# Fitting a nanobody to a molybdopterin synthase sulfur carrier

How does a binder grip a surface made largely of small hydrophobic side chains and loop backbone? Alanine, valine and proline offer modest surfaces to bury, while exposed peptide groups need hydrogen-bond partners to make up for displaced water. That was the problem posed by this site on the molybdopterin synthase sulfur carrier subunit from Phycisphaerae.

Target sequence: MKVDVLLFAQLADAVGARSLSVDMADGATVDDVMTRLAETHEPIRVMRETIAVALDERYVGEGTRVRDGCTLALIPPVSGG

Starting nanobody (VHH): QVQLVESGGGLVQPGGSLRLSCAASGFTFPPPYMNWYRQVPGQGLEWVTSIDLNGGAYYADSVKGRFTVSRDNPKSTVSLQMNSLKPEDTGVYYCMALEMYGGVRFHWGQGTQVTVSS

Computed backbone of the complex, before any changes:
Amino acid sequence: MKVDVLLFAQLADAVGARSLSVDMADGATVDDVMTRLAETHEPIRVMRETIAVALDERYVGEGTRVRDGCTLALIPPVSGG
Amino acid sequence: QVQLVESGGGLVQPGGSLRLSCAASGFTFPPPYMNWYRQVPGQGLEWVTSIDLNGGAYYADSVKGRFTVSRDNPKSTVSLQMNSLKPEDTGVYYCMALEMYGGVRFHWGQGTQVTVSS
Repeated sequence: MKVDVLLFAQLADAVGARSLSVDMADGATVDDVMTRLAETHEPIRVMRETIAVALDERYVGEGTRVRDGCTLALIPPVSGG
Repeated sequence: QVQLVESGGGLVQPGGSLRLSCAASGFTFPPPYMNWYRQVPGQGLEWVTSIDLNGGAYYADSVKGRFTVSRDNPKSTVSLQMNSLKPEDTGVYYCMALEMYGGVRFHWGQGTQVTVSS
């Protein structure tokens, strides 16, 4: 299944993209997506504990299952904070 | 009810300047991110710039050095100064507020037309 990932602000700058698409196995969770992204994108790995994660515009726990064609938004803290 | 209203669009010659404004109302807390997007004729919606609550600004490569985003939190406004305008900057410019209180929501304005032509 495909998960669309939206990146914002300094996170997007560091990754070099405003969006990504990842293929995940059926039954994958938000945690599985974040682990995959952290393995392939050092900025996501480094900032993982400070990133706010939302699935289809809702804050979710990492155990929440993702669905084909869903959108995962990764939002870093505002600057200077 | 959240409202975003863009203004300042118009017709300008190449090399000219425009200043766009976005007036925001109806937010309980100032949005952590305010954004400008544009709809270019024959293309999809393109991200142009973002500014966070503390003034951290981020730009698309195509506008770096020519555009400056600014934010006035007491007045709930966001401005986009566009200098050295080019025909490829033509499009409808939309303000978007990223609300994060109680969830993540994208709020869009109605858009303002910018035309760069001789």

Every structure and binding change described here was a computational prediction, with nothing observed experimentally. Residues are numbered sequentially along each chain, without an antibody numbering scheme.

In the starting model, the binder's CDR1 residue Y33 lay against target A9, I75 and V78. CDR2 met target A9, Q10, V78 and S79, while CDR3 covered the strand residues F8, A54 and I75 and reached E57 and Y59. A script chose replacements in the binder, and each step was compared with the incumbent, the best design up to then.

## Step 1: L98M/V104P

With L98M/V104P in CDR3, the modelled interaction got stronger. M98 covered target F8 and I75, as leucine had. V104 had touched target A54, E57, Y59 and I75 and made a backbone hydrogen bond with E57; proline instead lay against Y59 and bonded to its backbone.

Nearby, binder M100 lost its hydrogen bond to target Y59 and its contact with I75, while binder F106 left L6 for A54, A73 and I75. That reseating of an aromatic ring may explain the gain, though neither replacement could be credited alone. Both were carried forward.

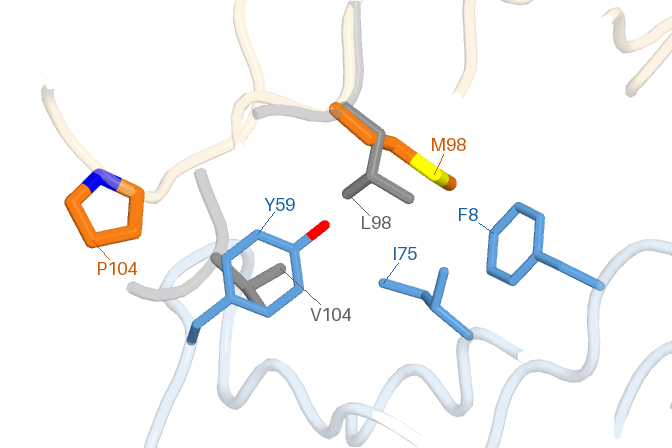
V104P and L98M beside target F8, Y59 and I75, with old side chains gray, new ones orange and target residues blue. Dashes in these pictures mark polar contacts in a single prediction; the description keeps to bonds found in a majority of the models.

## Step 2: Y33R/L53P

Y33R/L53P was predicted to weaken binding sharply, and no reliable pose emerged. Besides its hydrophobic contacts, binder Y33 had hydrogen-bonded to the backbone of target P76 and P77. Arginine can donate such bonds but would bring a charge into nonpolar surroundings. L53 had only grazed target V78, although proline there could have distorted CDR2.

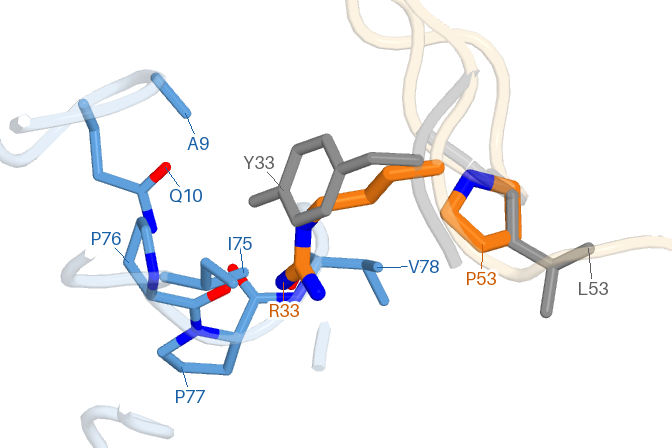
Y33R and L53P laid onto the earlier pose, near target A9, I75, P76, P77 and V78.

## Step 3: Y33S/F106A

The Y33S/F106A variant was expected to be a much weaker binder, and the model could not place it with confidence. Serine kept a hydroxyl but lacked tyrosine's reach. Alanine removed the ring that had covered target A54, E57, A73 and I75. Both changes probably left hydrophobic surface unfilled.

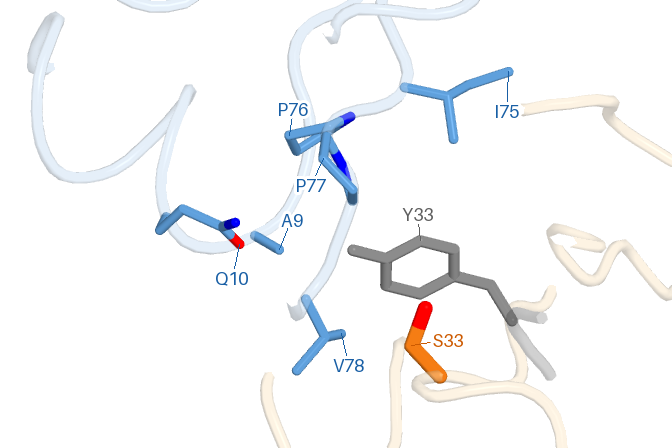
Y33S with target A9, I75, P76, P77 and V78.

## Step 4: L53M/Y58L

L53M/Y58L made the modelled interaction far weaker and left the pose uncertain. In CDR2, binder Y58 had rested on target A9 and Q10 and hydrogen-bonded to Q10, a bond that leucine's side chain cannot make. This seemed a likelier cause than the conservative swap at peripheral position 53, but the two were not separated.

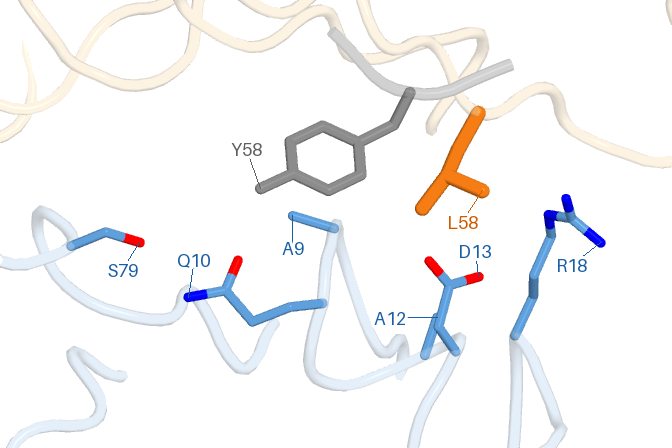
Y58L near target A9, Q10, D13 and R18.

## Step 5: P32E/D52F

Pairing P32E with D52F was predicted to weaken binding greatly, with no dependable structure for the complex. Binder D52 had touched target V78 and hydrogen-bonded to both the side chain and backbone of S79. Phenylalanine would put a bulky ring where those polar groups needed a partner. Binder P32, in CDR1, had merely brushed V78.

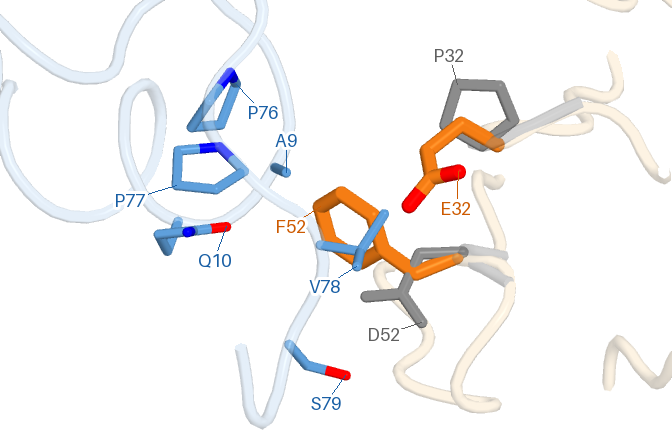
D52F and P32E laid onto the earlier pose, near target P77, V78 and S79.

## Step 6: Y33Q/N54R

After Y33Q/N54R, the modelled interaction was much weaker and the binder's position unresolved. Glutamine offered hydrogen bonding without tyrosine's broad face for target A9, I75 and V78. In CDR2, binder N54 had bonded to the backbone of target S79, a spacing that the longer arginine might not reproduce.

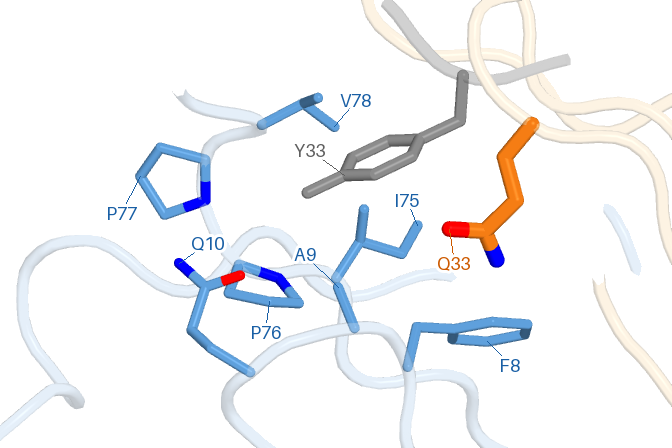
Y33Q among target A9, I75, P76, P77 and V78.

## Step 7: Y33D/L53M

Y33D/L53M gave what was expected to be a far weaker binder, lacking any trustworthy pose. Aspartate is short and charged, and cannot ordinarily donate a hydrogen bond to backbone carbonyls like those of target P76 and P77. L53M had also appeared in step 4, so a cost of its own could not be excluded.

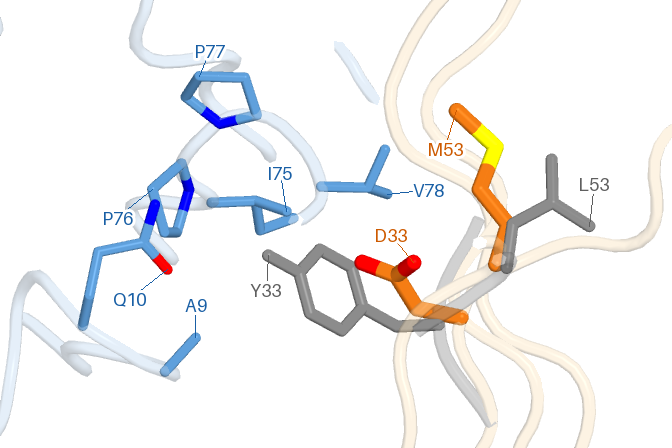
Y33D and L53M laid onto the earlier pose, near target I75, P76, P77 and V78.

## Step 8: G56R/F106H

The replacements G56R/F106H were predicted to weaken binding severely, and the model settled on no clear arrangement. Histidine kept a ring at binder position 106, but a smaller, more polar one, presumably less suited to target A54, A73 and I75. Binder G56 had sat at the edge of target S79, where arginine might have crowded CDR2.

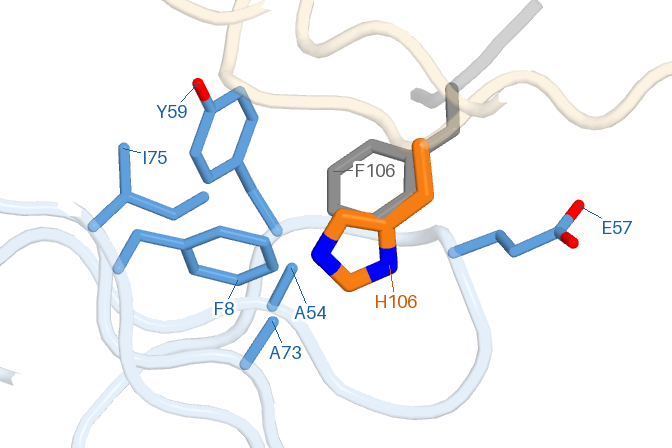
F106H beside target A54, E57, A73 and I75.

## Step 9: M98L/P104M

With M98L/P104M, the modelled interaction became far weaker, and the pose was no longer credible. Leucine at binder position 98 had already covered target F8 and I75 in the starting design, so suspicion fell on M104 or the combination. Methionine could in principle keep proline's backbone bond to target Y59, and the contacts did not explain so large a loss.

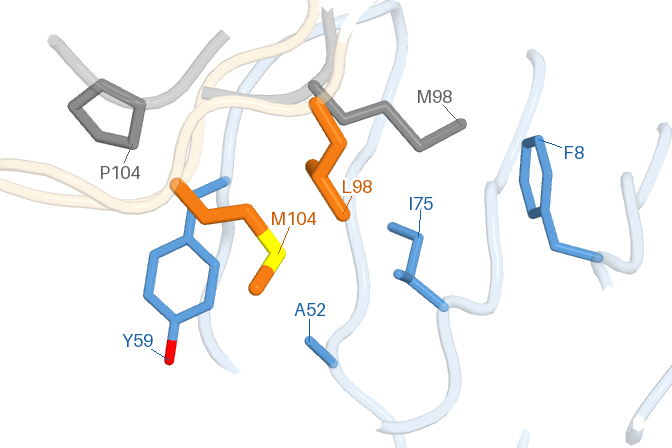
P104M and M98L with target F8, A52, Y59 and I75.

## Step 10: Y33P/G56F

Y33P/G56F was expected to be a much weaker binder and could not be positioned reliably. Proline lacks both the reach and the hydroxyl that tyrosine brought to the target's P76–V78 stretch, and it restricts the backbone. Replacing the flexible G56 with phenylalanine may also have strained CDR2 beside target S79.

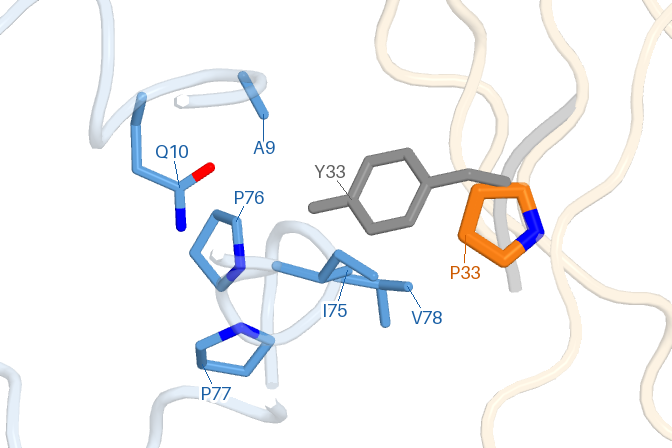
Y33P laid onto the earlier pose, near target A9, I75, P76, P77 and V78.

## Step 11: Y33L/L53T

For Y33L/L53T, the prediction was greatly weakened binding, without a convincing pose. Leucine preserved hydrophobic character for target A9, I75 and V78, but its side chain could not bond to the backbone of P76 and P77. Hydrophobicity alone thus seemed insufficient at binder position 33, though threonine at 53 may have contributed.

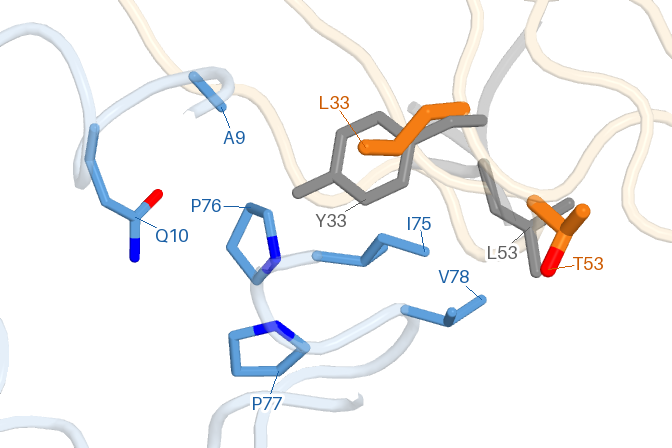
Y33L and L53T near target A9, I75, P76, P77 and V78.

## Step 12: E99L/F106N

E99L/F106N left the modelled interaction much weaker and the complex poorly defined. In CDR3, binder E99 had made only marginal contact with target Y59. F106 had been much more engaged, and a small polar amide was probably a poor substitute for its ring over target A54, A73 and I75.

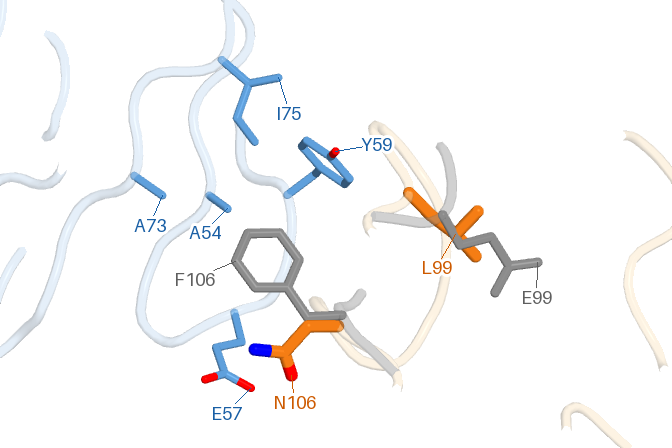
F106N and E99L laid onto the earlier pose, near target A54, Y59, A73 and I75.

## Step 13: P32E/E99D

P32E/E99D was predicted to strengthen binding greatly. Binder E32 now rested against target V78, which proline had scarcely reached, while D99 remained as marginal to target Y59 as glutamate had been.

Glutamate's methylene groups can cover a valine while its charge stays in water, but this small contact hardly explained the size of the gain. Changes in loop shape may have mattered. The result also pointed to D52F as the likelier problem in step 5, which had included P32E. Both replacements joined the incumbent.

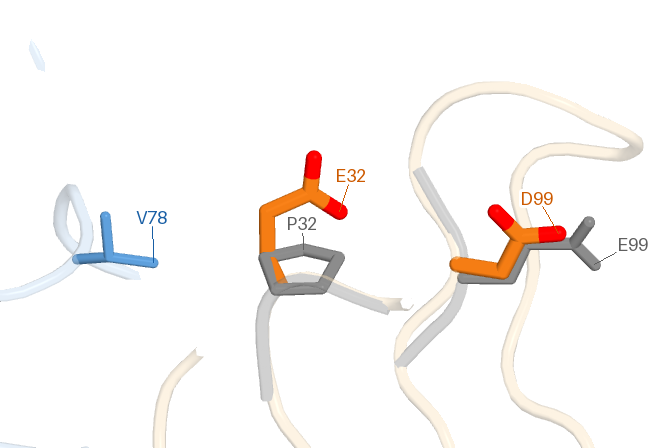
P32E and E99D, with target V78.

## Step 14: G102Y/P104R

The G102Y/P104R variant was expected to be a stronger binder. Neither glycine nor tyrosine at CDR3 position 102 made a lasting target contact. R104 kept proline's backbone hydrogen bond and packing with target Y59. Arginine's long side chain can lie along an aromatic ring, but the unchanged contacts left the gain unexplained. This pair was carried forward too.

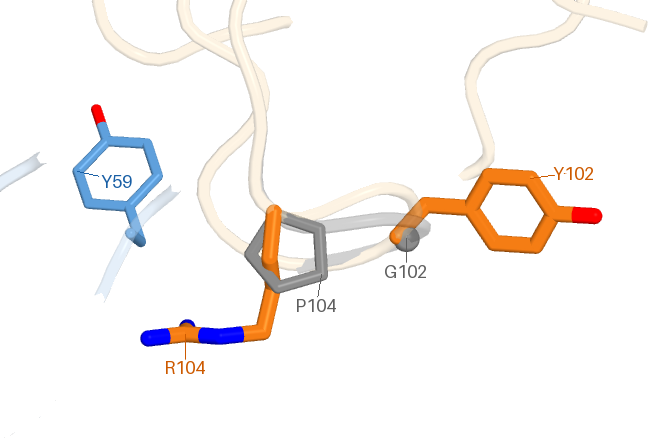
P104R and G102Y, with target Y59.

## Step 15: Y58W/R104V

Y58W/R104V made the modelled interaction far weaker, although a pose was retained. Binder W58 still lay on target A9, but hydrogen-bonded to D13 in place of Q10. V104 kept the backbone bond with target Y59 while its packing shifted to A54.

Binder M100 moved from target Y59 to I75, F106 also lost Y59, and R105 lost contact with target R58. Uncovering Y59, losing the Q10 bond, or both could have been responsible.

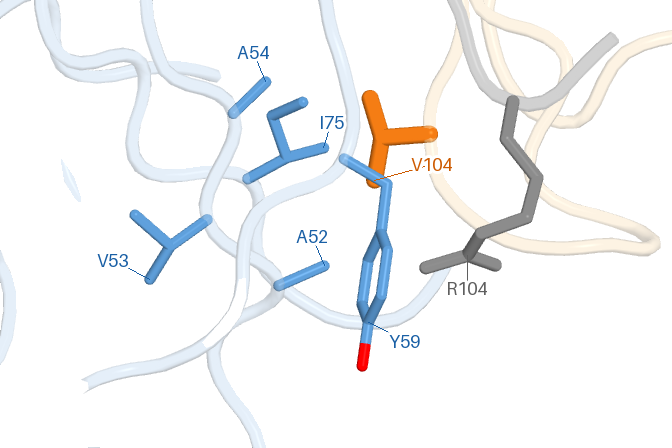
R104V near target A52, V53, A54, Y59 and I75.

## Step 16: Y33A/Y58P

Y33A/Y58P was predicted to weaken binding drastically, and no firm placement was found. The binder lost the tyrosines that had shared target A9, along with their hydrogen bonds to Q10 and the backbone of P76 and P77. Neither alanine nor proline was likely to fill that space.

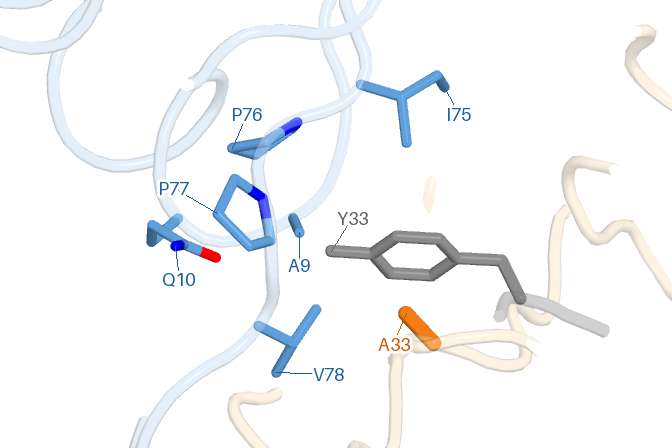
Y33A with target A9, Q10, I75, P76, P77 and V78.

## Step 17: N54F/F106Y

With N54F/F106Y, the design was expected to be a much weaker binder, and its pose was doubtful. Phenylalanine removed the amide with which binder N54 had met the backbone of target S79. Tyrosine added only a hydroxyl at 106, but burying it near target A54, A73 and I75 could have been costly. Either change might have sufficed.

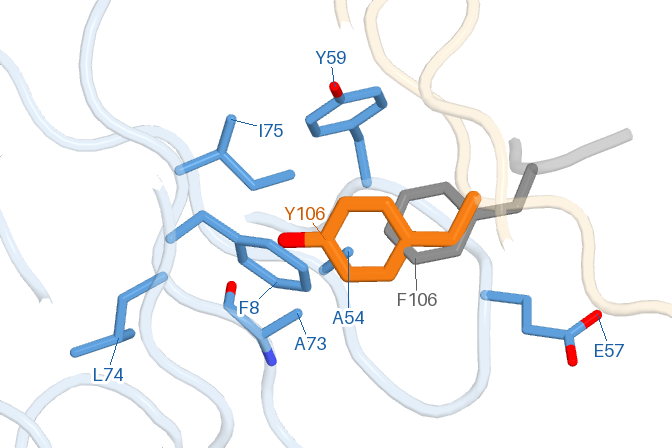
F106Y among target A54, E57, Y59, A73 and I75.

## Step 18: N35T/Y58D

The modelled interaction got far weaker with N35T/Y58D, which yielded no well-supported complex. Binder N35, in CDR1, had no persistent target contact, so any effect there was probably indirect. Aspartate at 58 removed the ring over target A9, was likely too short to reach Q10, and may have been repelled by target D13.

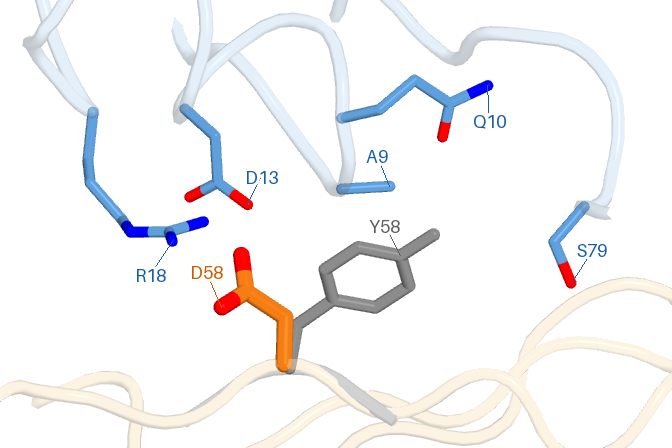
Y58D laid onto the earlier pose, near target A9, Q10, D13 and R18.

## Step 19: E32D/Y33G

E32D/Y33G was predicted to weaken binding heavily, leaving the binder's orientation uncertain. Aspartate shortened the side chain that had reached target V78, and glycine removed the neighbouring tyrosine's side chain altogether. Together they probably stripped CDR1 of its hold on the target.

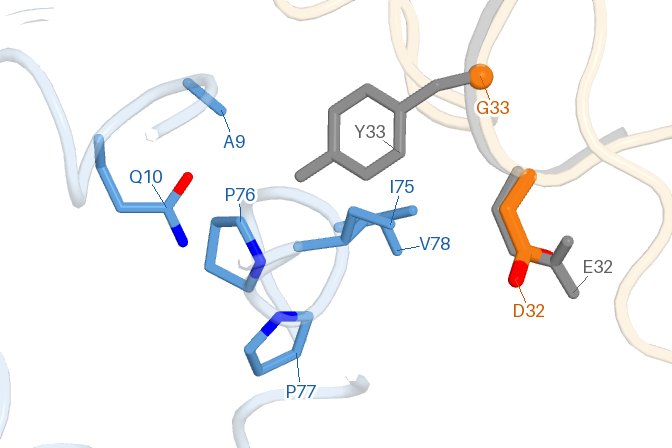
Y33G and E32D laid onto the earlier pose, near target I75, P76, P77 and V78.

## What this target wants from a binder

The best design came from step 14 and carried P32E/L98M/E99D/G102Y/P104R, with the arginine standing where the starting design had V104. It had a confidently modelled interface and was expected to be a much stronger binder than the start.

Final sequence: QVQLVESGGGLVQPGGSLRLSCAASGFTFPPEYMNWYRQVPGQGLEWVTSIDLNGGAYYADSVKGRFTVSRDNPKSTVSLQMNSLKPEDTGVYYCMAMDMYYGRRFHWGQGTQVTVSS

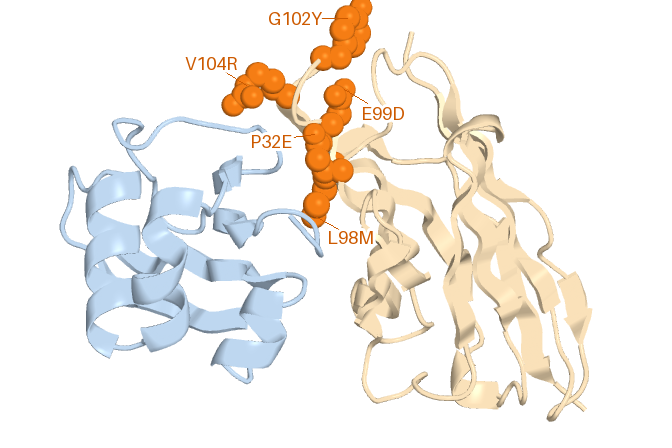
The whole final complex, with the target pale blue, the binder pale orange and side chains that differ from the start as orange spheres.

The predictions favored tyrosine at binder position 33, where a ring covered target A9, I75 and V78 and a hydroxyl could reach the backbone of P76 and P77. In CDR2, they favored the short polar D52 and N54 facing target S79, and Y58 pairing hydrophobic contact on A9 with a hydrogen bond to Q10.

In CDR3, the preferred arrangement put the nonpolar M98 on target F8 and I75 and the unmodified phenyl ring of F106 over A54, A73 and I75. M100, R104 and F106 surrounded target Y59, with backbone bonds from R104 to Y59 and from F106 to E57. Framework residues W47 and W108 added contacts with target R18 and E57, respectively. The combinations E32/D99 and Y102/R104 were favored as well, for reasons the contacts left largely open.

Because replacements always came in pairs, preferences at single positions remained inferences. With that limit, the predictions argued against replacing Y33 or Y58, shrinking F106 or making it more polar, and putting bulky side chains at binder positions 52, 54 or 56.